# Design review: an antibody Fv against a bacterial bS18 acetyltransferase

Target, [ribosomal protein bS18]-alanine N-acetyltransferase: MRKEDIPRASHIERLSFPNPWSSNIFSVELEKEDFAFYYVMEYQHSLVAYGGYWKIRNEAHLITFAVHPSFRRKGLGSQLLQYLLKEIEKQNLDKVTLEVRSSNSTAQKFYQESGFKRIAIRPQYYIDTNEDAIVYWKILHPPLD

Starting Fv: VH: QVQLQESGPGLVKPSETLSLTCTVSGFSVEYQDFHWVRQAPGKGLEWLGVIYKLGYTYYNTPFTSRLTISVDTSKNQFSLKLSSVTAADTAVYYCARSDRGVIEHWGQGTLVTVSS VL: EIVLTQSPDFQSVTPKEKVTITCRASQSIDDFLHWYQQKPDQSPKLLIKHASKLLSGIPSRFSGSGSGTDFTLTINSLEAEDAATYYCQQNYSSPFTFGQGTKLEIK

In silico complex, binder last:
Amino acid sequence: MRKEDIPRASHIERLSFPNPWSSNIFSVELEKEDFAFYYVMEYQHSLVAYGGYWKIRNEAHLITFAVHPSFRRKGLGSQLLQYLLKEIEKQNLDKVTLEVRSSNSTAQKFYQESGFKRIAIRPQYYIDTNEDAIVYWKILHPPLD
Amino acid sequence: QVQLQESGPGLVKPSETLSLTCTVSGFSVEYQDFHWVRQAPGKGLEWLGVIYKLGYTYYNTPFTSRLTISVDTSKNQFSLKLSSVTAADTAVYYCARSDRGVIEHWGQGTLVTVSS
Amino acid sequence: EIVLTQSPDFQSVTPKEKVTITCRASQSIDDFLHWYQQKPDQSPKLLIKHASKLLSGIPSRFSGSGSGTDFTLTINSLEAEDAATYYCQQNYSSPFTFGQGTKLEIK
């Protein structure tokens, strides 16, 4: 993701999240080059998806992942996620973690189909709807040697 | 539920360091973004700063030289230290949690008086 | 730094009346404006996020509107329990800032 991508990413962000980031918050995230990694996907020269993670110790924490609503169900989300997982593996990280709203069954199904497993629940994590966060986990590398 | 509880001395002498802790229950402090906000008696709210997960901090400009926000994961607490205090630092201090930058949950607040 | 200016600073109001509080930002902040209620000796409580999104459990007599620089909090048919100080707050850019507050009292 580059500075030029932020206006289009911000548009998708506002369509995708109850608490969207501002363009200025995206700019701050891009300055965290040592631990924050953000990627975009273009389709027919339009930015249609983006995602990013933070490297925390030996784990990647998926901080944001969104596909423009008009471009969903075309496999674009799966392609971007696989790209992120390959980049994470290049950094020799052991696993990827993420959180989703319990009401977001579409995102949960997407991550389950991508090999993520439900590990935990954070009760009433999201104050705006008083709903739980569901924690998902994916192990990236096979068992040892 | 997330619960936030401020604690610390109610009285601090001028020129000393104000030190507060916020005890978090229900969640690990490692997975959350936390803020400190203060309110001088009869005055409005003043944002002091934030600590994000990973321990990245951002402080409001007037406080960059005096303020430290830190996390103690073993006690599930985060803390505020404000050095070189004066009477102007007398306030109710709130700890708070945000979700993607929206401050949604507040502690009960604790009054700190800086007495000459 | 983004300055938020509220109007009025103070208002004495009769129950059942409509109350309007405004917040003006020193630059465009899109809809990154949030409204808090603070009753005496209590912590602030989030009422409305992103200019117009009412939180669950907040009475429907509260509403918000605006975008850019001019924002409005409206209380339709004021109740006695609505006597409080109201703050707007922006998270468009760091540092986060609050308006100076609007105190509502019941006549």
């Amino acid at each position: 993701m580059r500075k030029e991508d932020i206006p289009r990413a911000s548009h998708i962000e506002r369509l995708s999240f109850p608490n969207p980031w501002s363009s200025n918050i995206f700019s701050v995230e891009l300055e965290k080059e040592d631990f924050a990694f953000y990627y975009v996907m273009e389709y027919q020269h339009s930015l249609v998806a983006y995602g990013g993670y933070w490297k925390i110790r030996n784990e990647a924490h998926l901080i944001t992942f969104a596909v423009h609503p008009s471009f969903r169900r075309k496999g674009l989300g799966s392609q971007l996620l696989q790209y992120l997982l390959k980049e994470i593996e290049k950094q020799n990280l052991d696993k990827v973690t993420l959180e989703v709203r319990s009401s977001n069954s579409t995102a949960q199904k997407f991550y389950q189909e991508s090999g993520f497993k439900r590990i935990a629940i954070r009760p009433q994590y999201y104050i705006d709807t008083n709903e739980d966060a569901i924690v998902y986990w994916k192990i990236l590398h096979p068992p040892l040697d | 539920q997330v619960q936030l509880q401020e604690s610390g001395p109610g009285l601090v002498k001028p020129s000393e360091t104000l030190s507060l802790t916020c005890t978090v229950s229900g969640f690990s402090v490692e997975y959350q973004d936390f803020h400190w906000v203060r309110q001088a008696p009869g005055k409005g709210l003043e944002w002091l700063g934030v600590i994000y997960k990973l321990g990245y901090t951002y402080y409001n400009t007037p406080f960059t030289s005096r303020l430290t926000i830190s996390v103690d994961t073993s006690k599930n607490q985060f803390s505020l230290k404000l050095s070189s205090v004066t009477a102007a630092d007398t306030a109710v201090y709130y700890c708070a949690r945000s979700d993607r930058g929206v401050i949604e949950h507040w502690g009960q607040g604790t009054l700190v008086t800086v007495s000459s | 730094e983004i300055v938020l200016t509220q109007s009025p600073d103070f208002q004495s109001v009769t129950p059942k009346e409509k109350v309007t509080i405004t917040c003006r930002a020193s630059q465009s902040i899109d809809d990154f404006l949030h409204w808090y209620q603070q009753k005496p000796d209590q912590s602030p409580k989030l009422l409305i996020k992103h200019a117009s999104k009412l939180l669950s459990g907040i009475p429907s007599r509260f509403s918000g509107s605006g975008s850019g620089t001019d924002f409005t909090l409206t209380i339709n048919s004021l109740e006695a329990e609505d006597a409080a100080t109201y703050y707007c707050q922006q998270n468009y850019s760091s540092p986060f800032t609050f308006g100076q507050g609007t105190k509502l009292e019941i006549k």

The site included a target loop from F17 to S22, the helices flanking it, a strand surface around W54 and a second loop from P123 to D128. Binder residues carry H: or L: for the heavy or light chain, and target residues have no prefix. Numbering is sequential along each chain.

No binding was measured; every structure and outcome here was computed.

## Step 1. H:Y31->F and L:F32->Y

The variant with H:Y31->F and L:F32->Y was predicted to be a poorer binder than the starting design. H:Y31 had rested against H61 and R122, and L:F32 against R14, P20, W21 and S22. One ring lost a hydroxyl and the other gained one, but the complex could not be placed reliably, leaving the cause open.

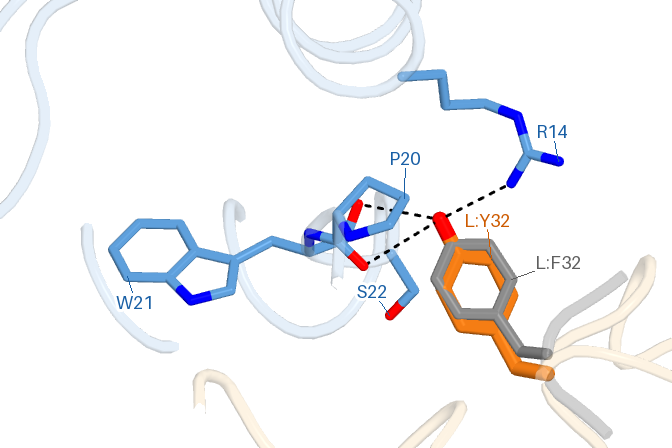
L:F32->Y beside R14, P20, W21 and S22, with the old side chain gray, the new one orange and target residues blue. These views use one predicted model apiece and draw its polar contacts as dashes; the description keeps to bonds found in a majority of the models.

## Step 2. L:S93->T

In the L:S93->T variant, modelled binding was weaker than in the running best. The serine had touched N24. Threonine's extra methyl may have crowded that spot, though the pose was too uncertain to tell.

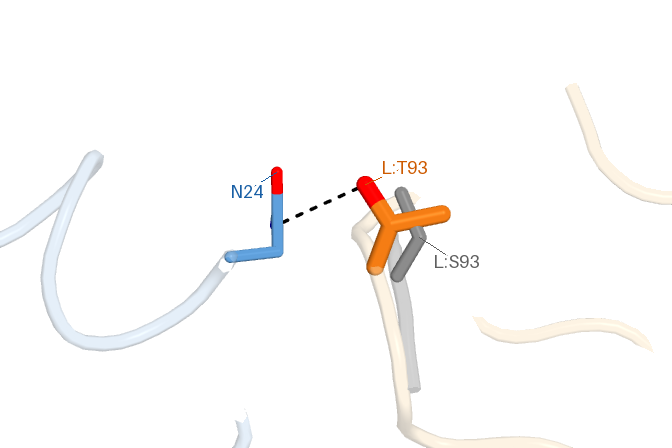
L:S93->T beside N24.

## Step 3. H:Y31->T and H:K53->N

H:Y31->T with H:K53->N was expected to lower affinity sharply. The pair removed the ring lying against H61 and R122 and a lysine that grazed W54 and I63. No dependable pose emerged to explain the loss, and the starting design remained the running best.

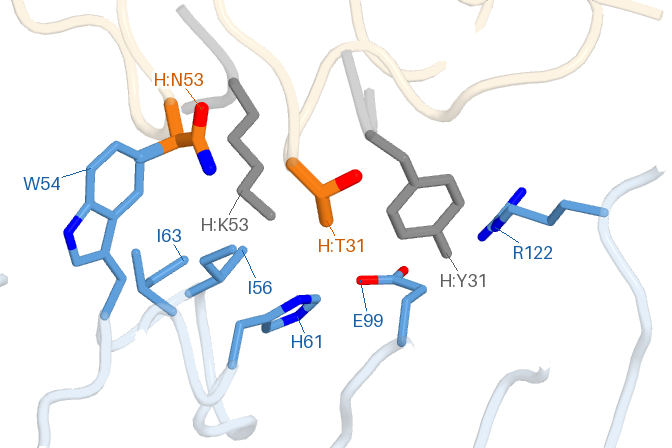
H:Y31->T and H:K53->N near W54, H61, I63 and R122.

## Step 4. H:L54->F and H:D99->Y

The variant with H:L54->F and H:D99->Y was predicted to be an improved binder. H:F54 kept the leucine's contacts with W54 and I56 and also reached H61. In CDR-H3, H:Y99 gave up the aspartate's salt bridge to R101 and side-chain hydrogen bond to N19, but kept the backbone bond and lay against N19, Y126, I127 and D128.

A ring spanning both target loops plausibly outweighed the lost polar contacts, although neither replacement was tested alone. Both were carried forward.

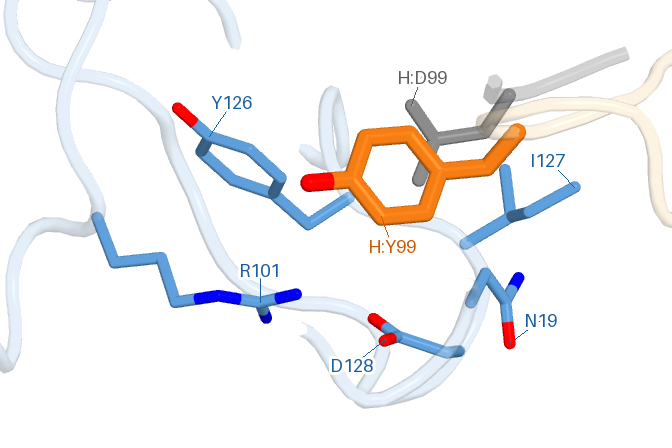
H:D99->Y among N19, R101, Y126, I127 and D128.

## Step 5. H:E104->D and L:D31->H

With H:E104->D and L:D31->H, computed binding was much weaker than in the running best. The shorter H:D104 still touched I127 but no longer reached N19 or D128, while L:H31 lost the aspartate's salt bridge to R14. Reduced reach, lost charge pairing or both may have been responsible, despite a new salt bridge from L:K49 to D128.

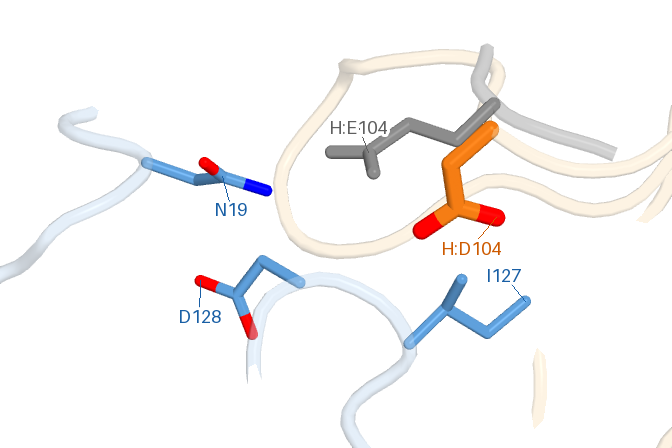
H:E104->D beside N19, I127 and D128.

## Step 6. L:S94->Y

L:S94->Y was expected to raise affinity for the target. The serine had only brushed N24, whereas the tyrosine extended from CDR-L3 onto I25 and V28. Covering these hydrophobic helix residues probably supplied the gain, and the replacement joined the running best.

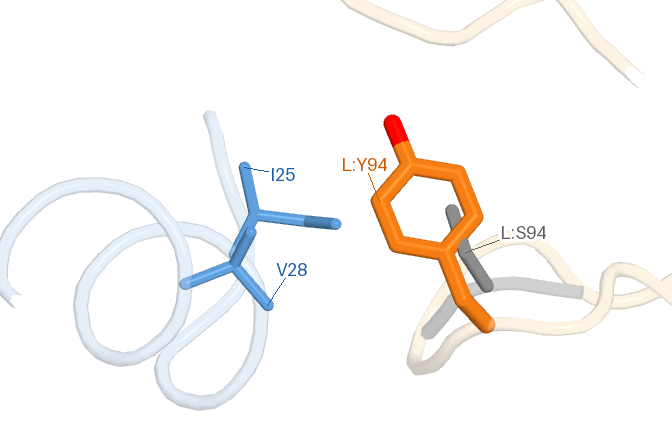
L:S94->Y beside I25 and V28.

## Step 7. H:Y56->W and H:E104->Q

The variant with H:Y56->W and H:E104->Q was modelled as a stronger binder. The larger ring retained K32 and F35 and added V28. H:Q104 stayed against I127 and hydrogen-bonded to its backbone, giving up the glutamate's contacts with N19 and D128. Elsewhere, H:Y52 met W54 and H:H105 met I127.

Broader helix coverage or removal of a negative charge beside D128 could have helped. Both replacements were kept.

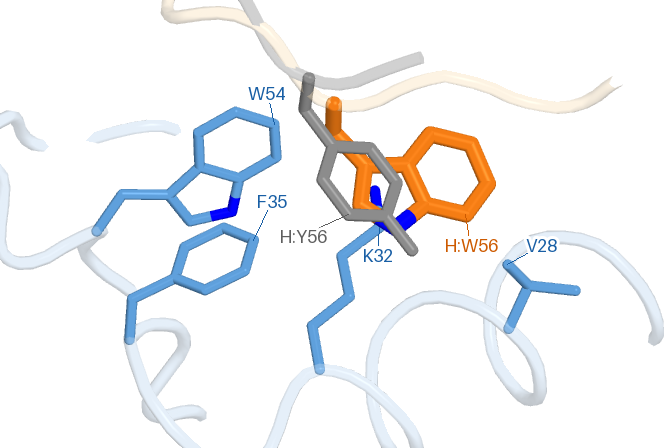
H:Y56->W near V28, K32, F35 and W54.

## Step 8. H:K53->L and H:Y58->K

With H:K53->L and H:Y58->K, predicted binding was weaker than in the running best. Leucine could not form the lysine's hydrogen bond to Y125 and only grazed I63, and H:Y52 left W54. Neither residue at H:58 held a steady contact, which made H:53 the likelier source of the loss.

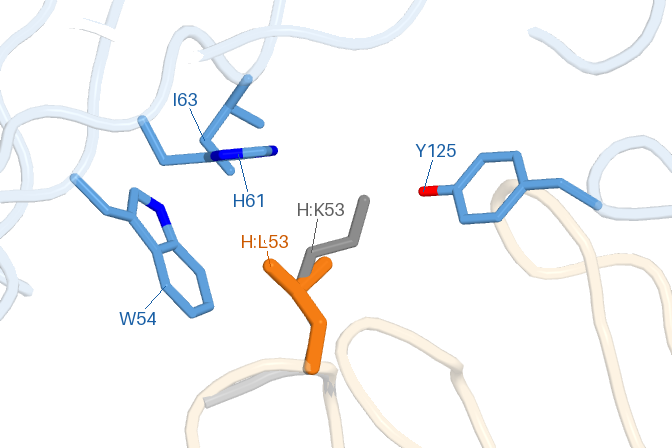
H:K53->L near W54, H61, I63 and Y125.

## Step 9. H:F34->L and H:Y58->K

H:F34->L with H:Y58->K was expected to leave affinity about intact. Neither position engaged the target steadily, before or after, although contacts elsewhere shifted. Tolerance of H:K58 here pointed further toward H:K53->L as the liability in step 8. The pair was not adopted.

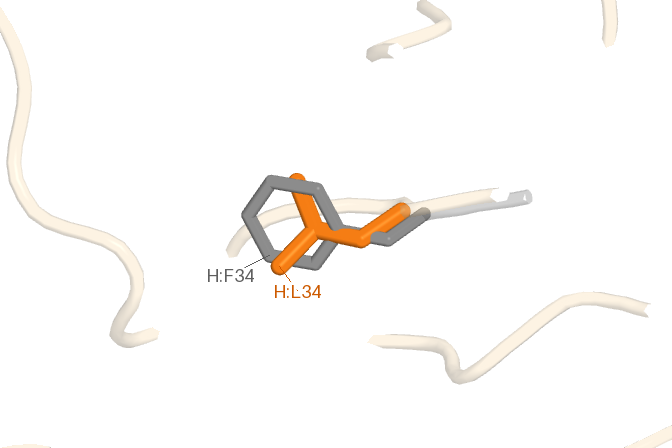
H:F34->L, with no target residue close enough to draw.

## Step 10. H:F54->G and L:L55->Q

The variant with H:F54->G and L:L55->Q was predicted to be roughly equivalent to the running best. Glycine reduced the ring's packing against W54, I56 and H61 to a faint touch on I56, while L:55 had no steady contact either way.

H:K53 traded its Y125 hydrogen bond for contact with W54, and the H:Y31 backbone bonded to Y125, perhaps in compensation. The ring thus appeared dispensable, but the running best was unchanged.

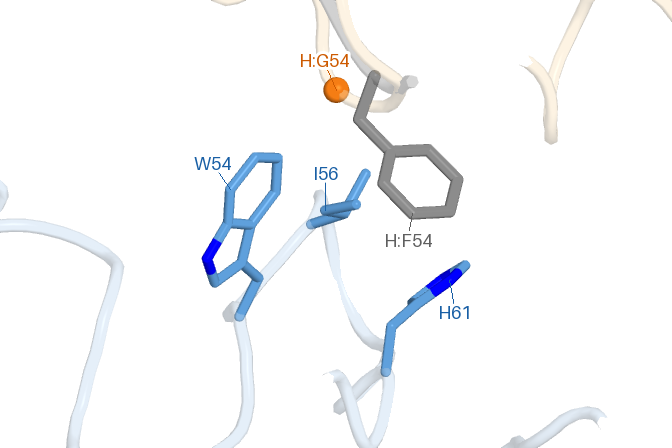
H:F54->G beside W54, I56 and H61.

## Step 11. H:R97->Y and L:N91->D

With H:R97->Y and L:N91->D, modelled binding was far weaker than in the running best. Tyrosine preserved contact with I127 but lost the arginine's hydrogen bonds to the backbone of Q124 and Y125. L:D91 skimmed S22 and I25 as the asparagine had. The missing bonds offered the simplest explanation, though the added negative charge may also have hurt.

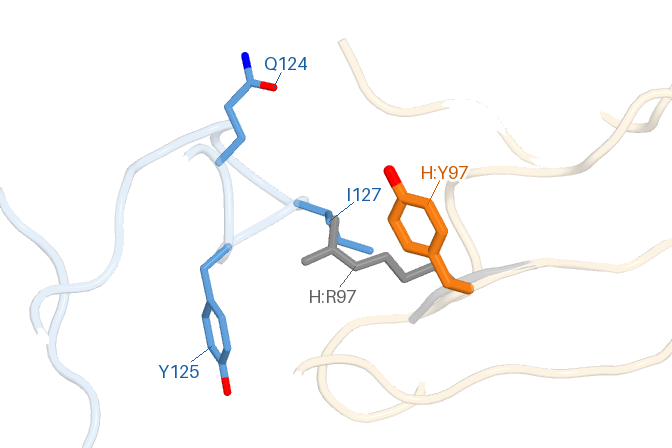
H:R97->Y beside Q124, Y125 and I127.

## Step 12. L:F32->P and L:Y94->I

L:F32->P with L:Y94->I was expected to lower affinity greatly. Proline lost the contacts with R14, P20 and W21 and scarcely reached S22. Isoleucine failed to hold I25 and V28, and H:W56 came away from V28 and K32. Removing both rings probably loosened this whole side of the interface.

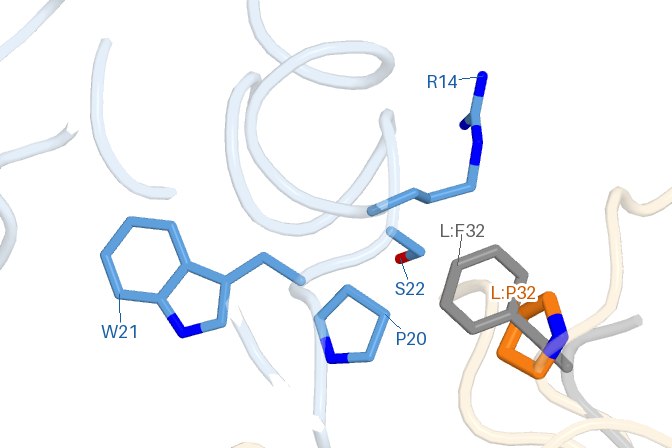
L:F32->P beside R14, P20, W21 and S22.

## Step 13. H:E30->M and L:F32->W

The variant with H:E30->M and L:F32->W was computed to bind about as well as the running best. Tryptophan maintained the phenylalanine's contacts and added a hydrogen bond to the P20 backbone, while H:M30 lost a marginal contact with R57. There seemed to be room for a larger ring, but the pair offered no clear gain and was not kept.

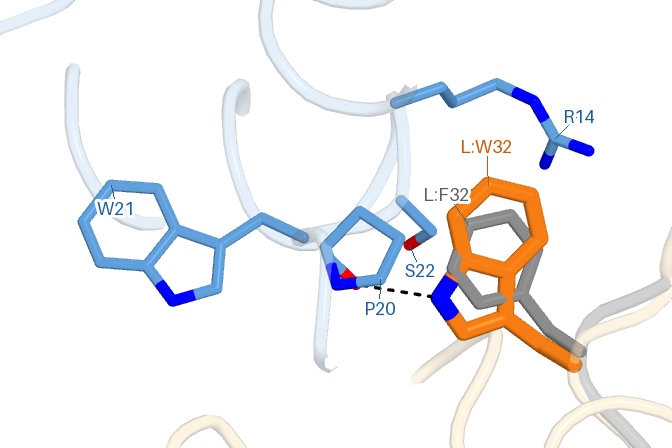
L:F32->W beside R14, P20, W21 and S22.

## Step 14. H:R100->K and L:F32->I

With H:R100->K and L:F32->I, predicted binding was weaker than in the running best. Lysine retained the E13 salt bridge and contact with N19 and W21, but lost F17 and the hydrogen bond to the N19 backbone. L:I32 held only S22. Both replacements removed a flat group from the same target loop, suggesting that shape mattered beyond charge or hydrophobicity.

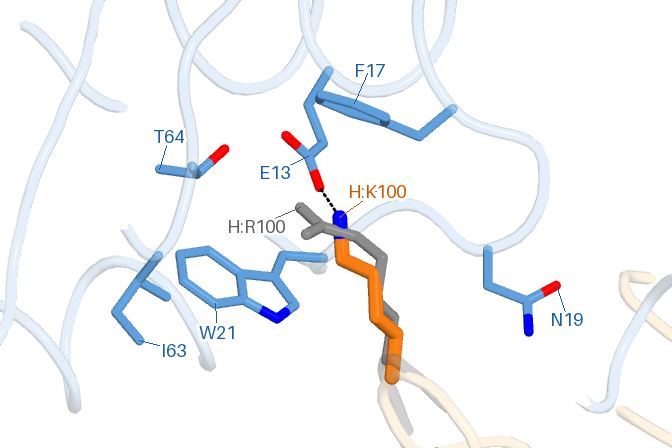
H:R100->K near E13, F17, N19 and W21.

## Step 15. H:F54->N and H:H105->L

H:F54->N with H:H105->L was expected to reduce affinity. Asparagine stayed against W54 and I56 and exchanged H61 for F35, while leucine largely lost the histidine's contact with I127. H:K53 again released Y125. Since glycine had been tolerated at H:54, ring loss alone was an unlikely cause; a polar amide on a hydrophobic surface, or poorer coverage of I127, fitted better.

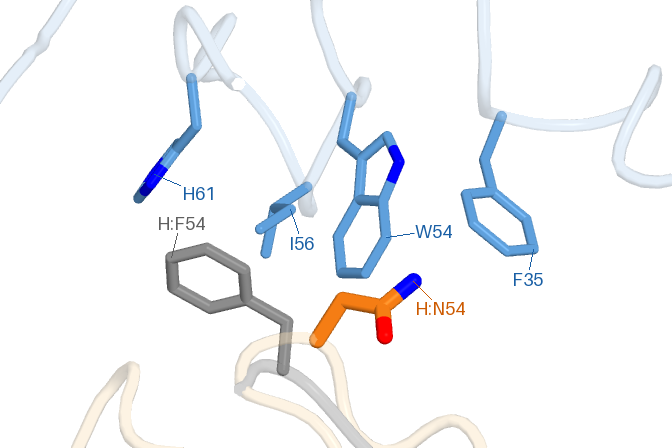
H:F54->N near F35, W54, I56 and H61.

## Step 16. L:K49->I

Variant L:K49->I was predicted to be a severely compromised binder. This framework lysine had hydrogen-bonded to N19, whereas isoleucine merely grazed D128. Although L:H50 picked up a bond to N19, H:Y99 lost its packing there and H:R100 left F17. The lysine may have held the target loop against CDR-H3 while offering a favorable charge near D128.

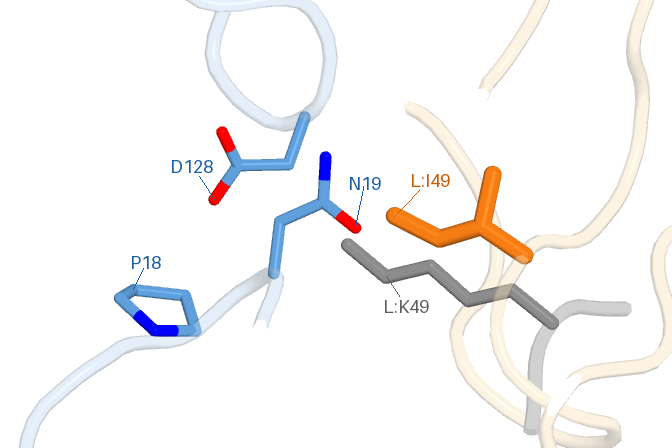
L:K49->I near P18, N19 and D128.

## Step 17. H:S98->I and H:V102->Y

With H:S98->I and H:V102->Y, computed binding was weaker than in the running best. H:Y102 kept the valine's contact with N19 and added packing and a hydrogen bond at P20, while H:98 remained at the edge of I127. However, the H:Y99 backbone bond to N19, the H:H105 contact with I127 and the L:D30 salt bridge to R14 disappeared. Extra bulk in CDR-H3 may have displaced more than it added.

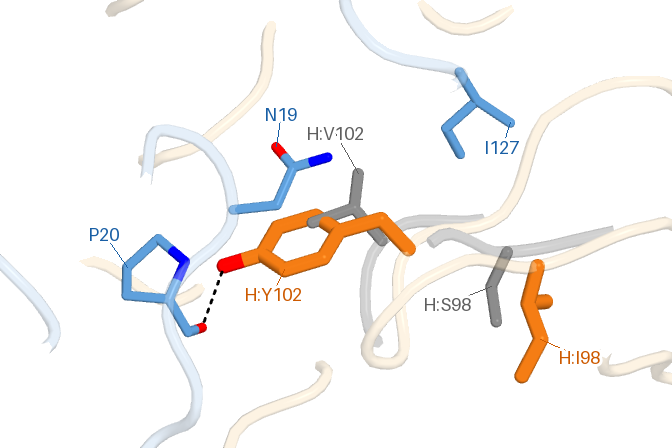
H:V102->Y and H:S98->I near N19, P20 and I127.

## The resulting design and the target's preferences

The best design came from step 7 and carried H:L54->F, H:Y56->W, H:D99->Y, H:E104->Q and L:S94->Y. It was predicted to bind far better than the start, with a confidently modelled interface.

Final Fv: VH: QVQLQESGPGLVKPSETLSLTCTVSGFSVEYQDFHWVRQAPGKGLEWLGVIYKFGWTYYNTPFTSRLTISVDTSKNQFSLKLSSVTAADTAVYYCARSYRGVIQHWGQGTLVTVSS VL: EIVLTQSPDFQSVTPKEKVTITCRASQSIDDFLHWYQQKPDQSPKLLIKHASKLLSGIPSRFSGSGSGTDFTLTINSLEAEDAATYYCQQNYSYPFTFGQGTKLEIK

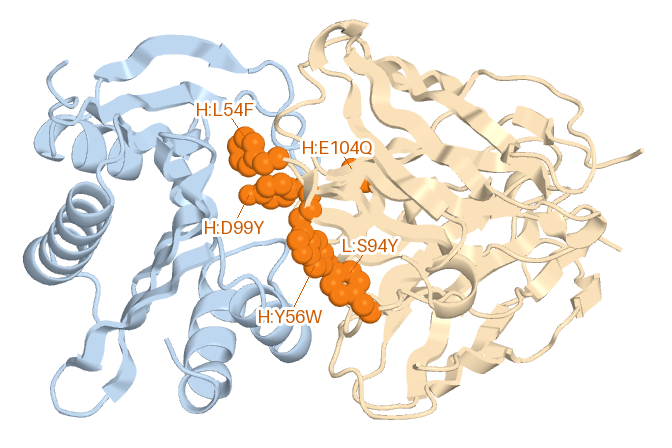
The final complex, with the target pale blue, the binder pale orange and side chains that differ from the start as orange spheres.

The predictions favored aromatic coverage around a polar center at N19. The clearest gain came from tyrosine at L:94 over I25 and V28, and the clearest requirement was lysine at L:49 beside N19. Paired replacements gave less direct support to tyrosine at H:99 between the target loops, tryptophan at H:56, and phenylalanine or tryptophan at L:32.

The favored polar pattern, also inferred from pairs, had arginines at H:97 and H:100 bonding to target backbone, glutamine at H:104 and histidine at H:105 against I127, lysine at H:53, and aspartate at L:31 facing R14. H:30, H:34, H:58 and L:55 appeared permissive, and H:54 did not need its ring.

The predictions argued against threonine at L:93 and, more tentatively, against replacing H:Y31, shortening the long polar side chains, exchanging the light chain's contacting rings for aliphatic residues, or enlarging H:98 and H:102 together.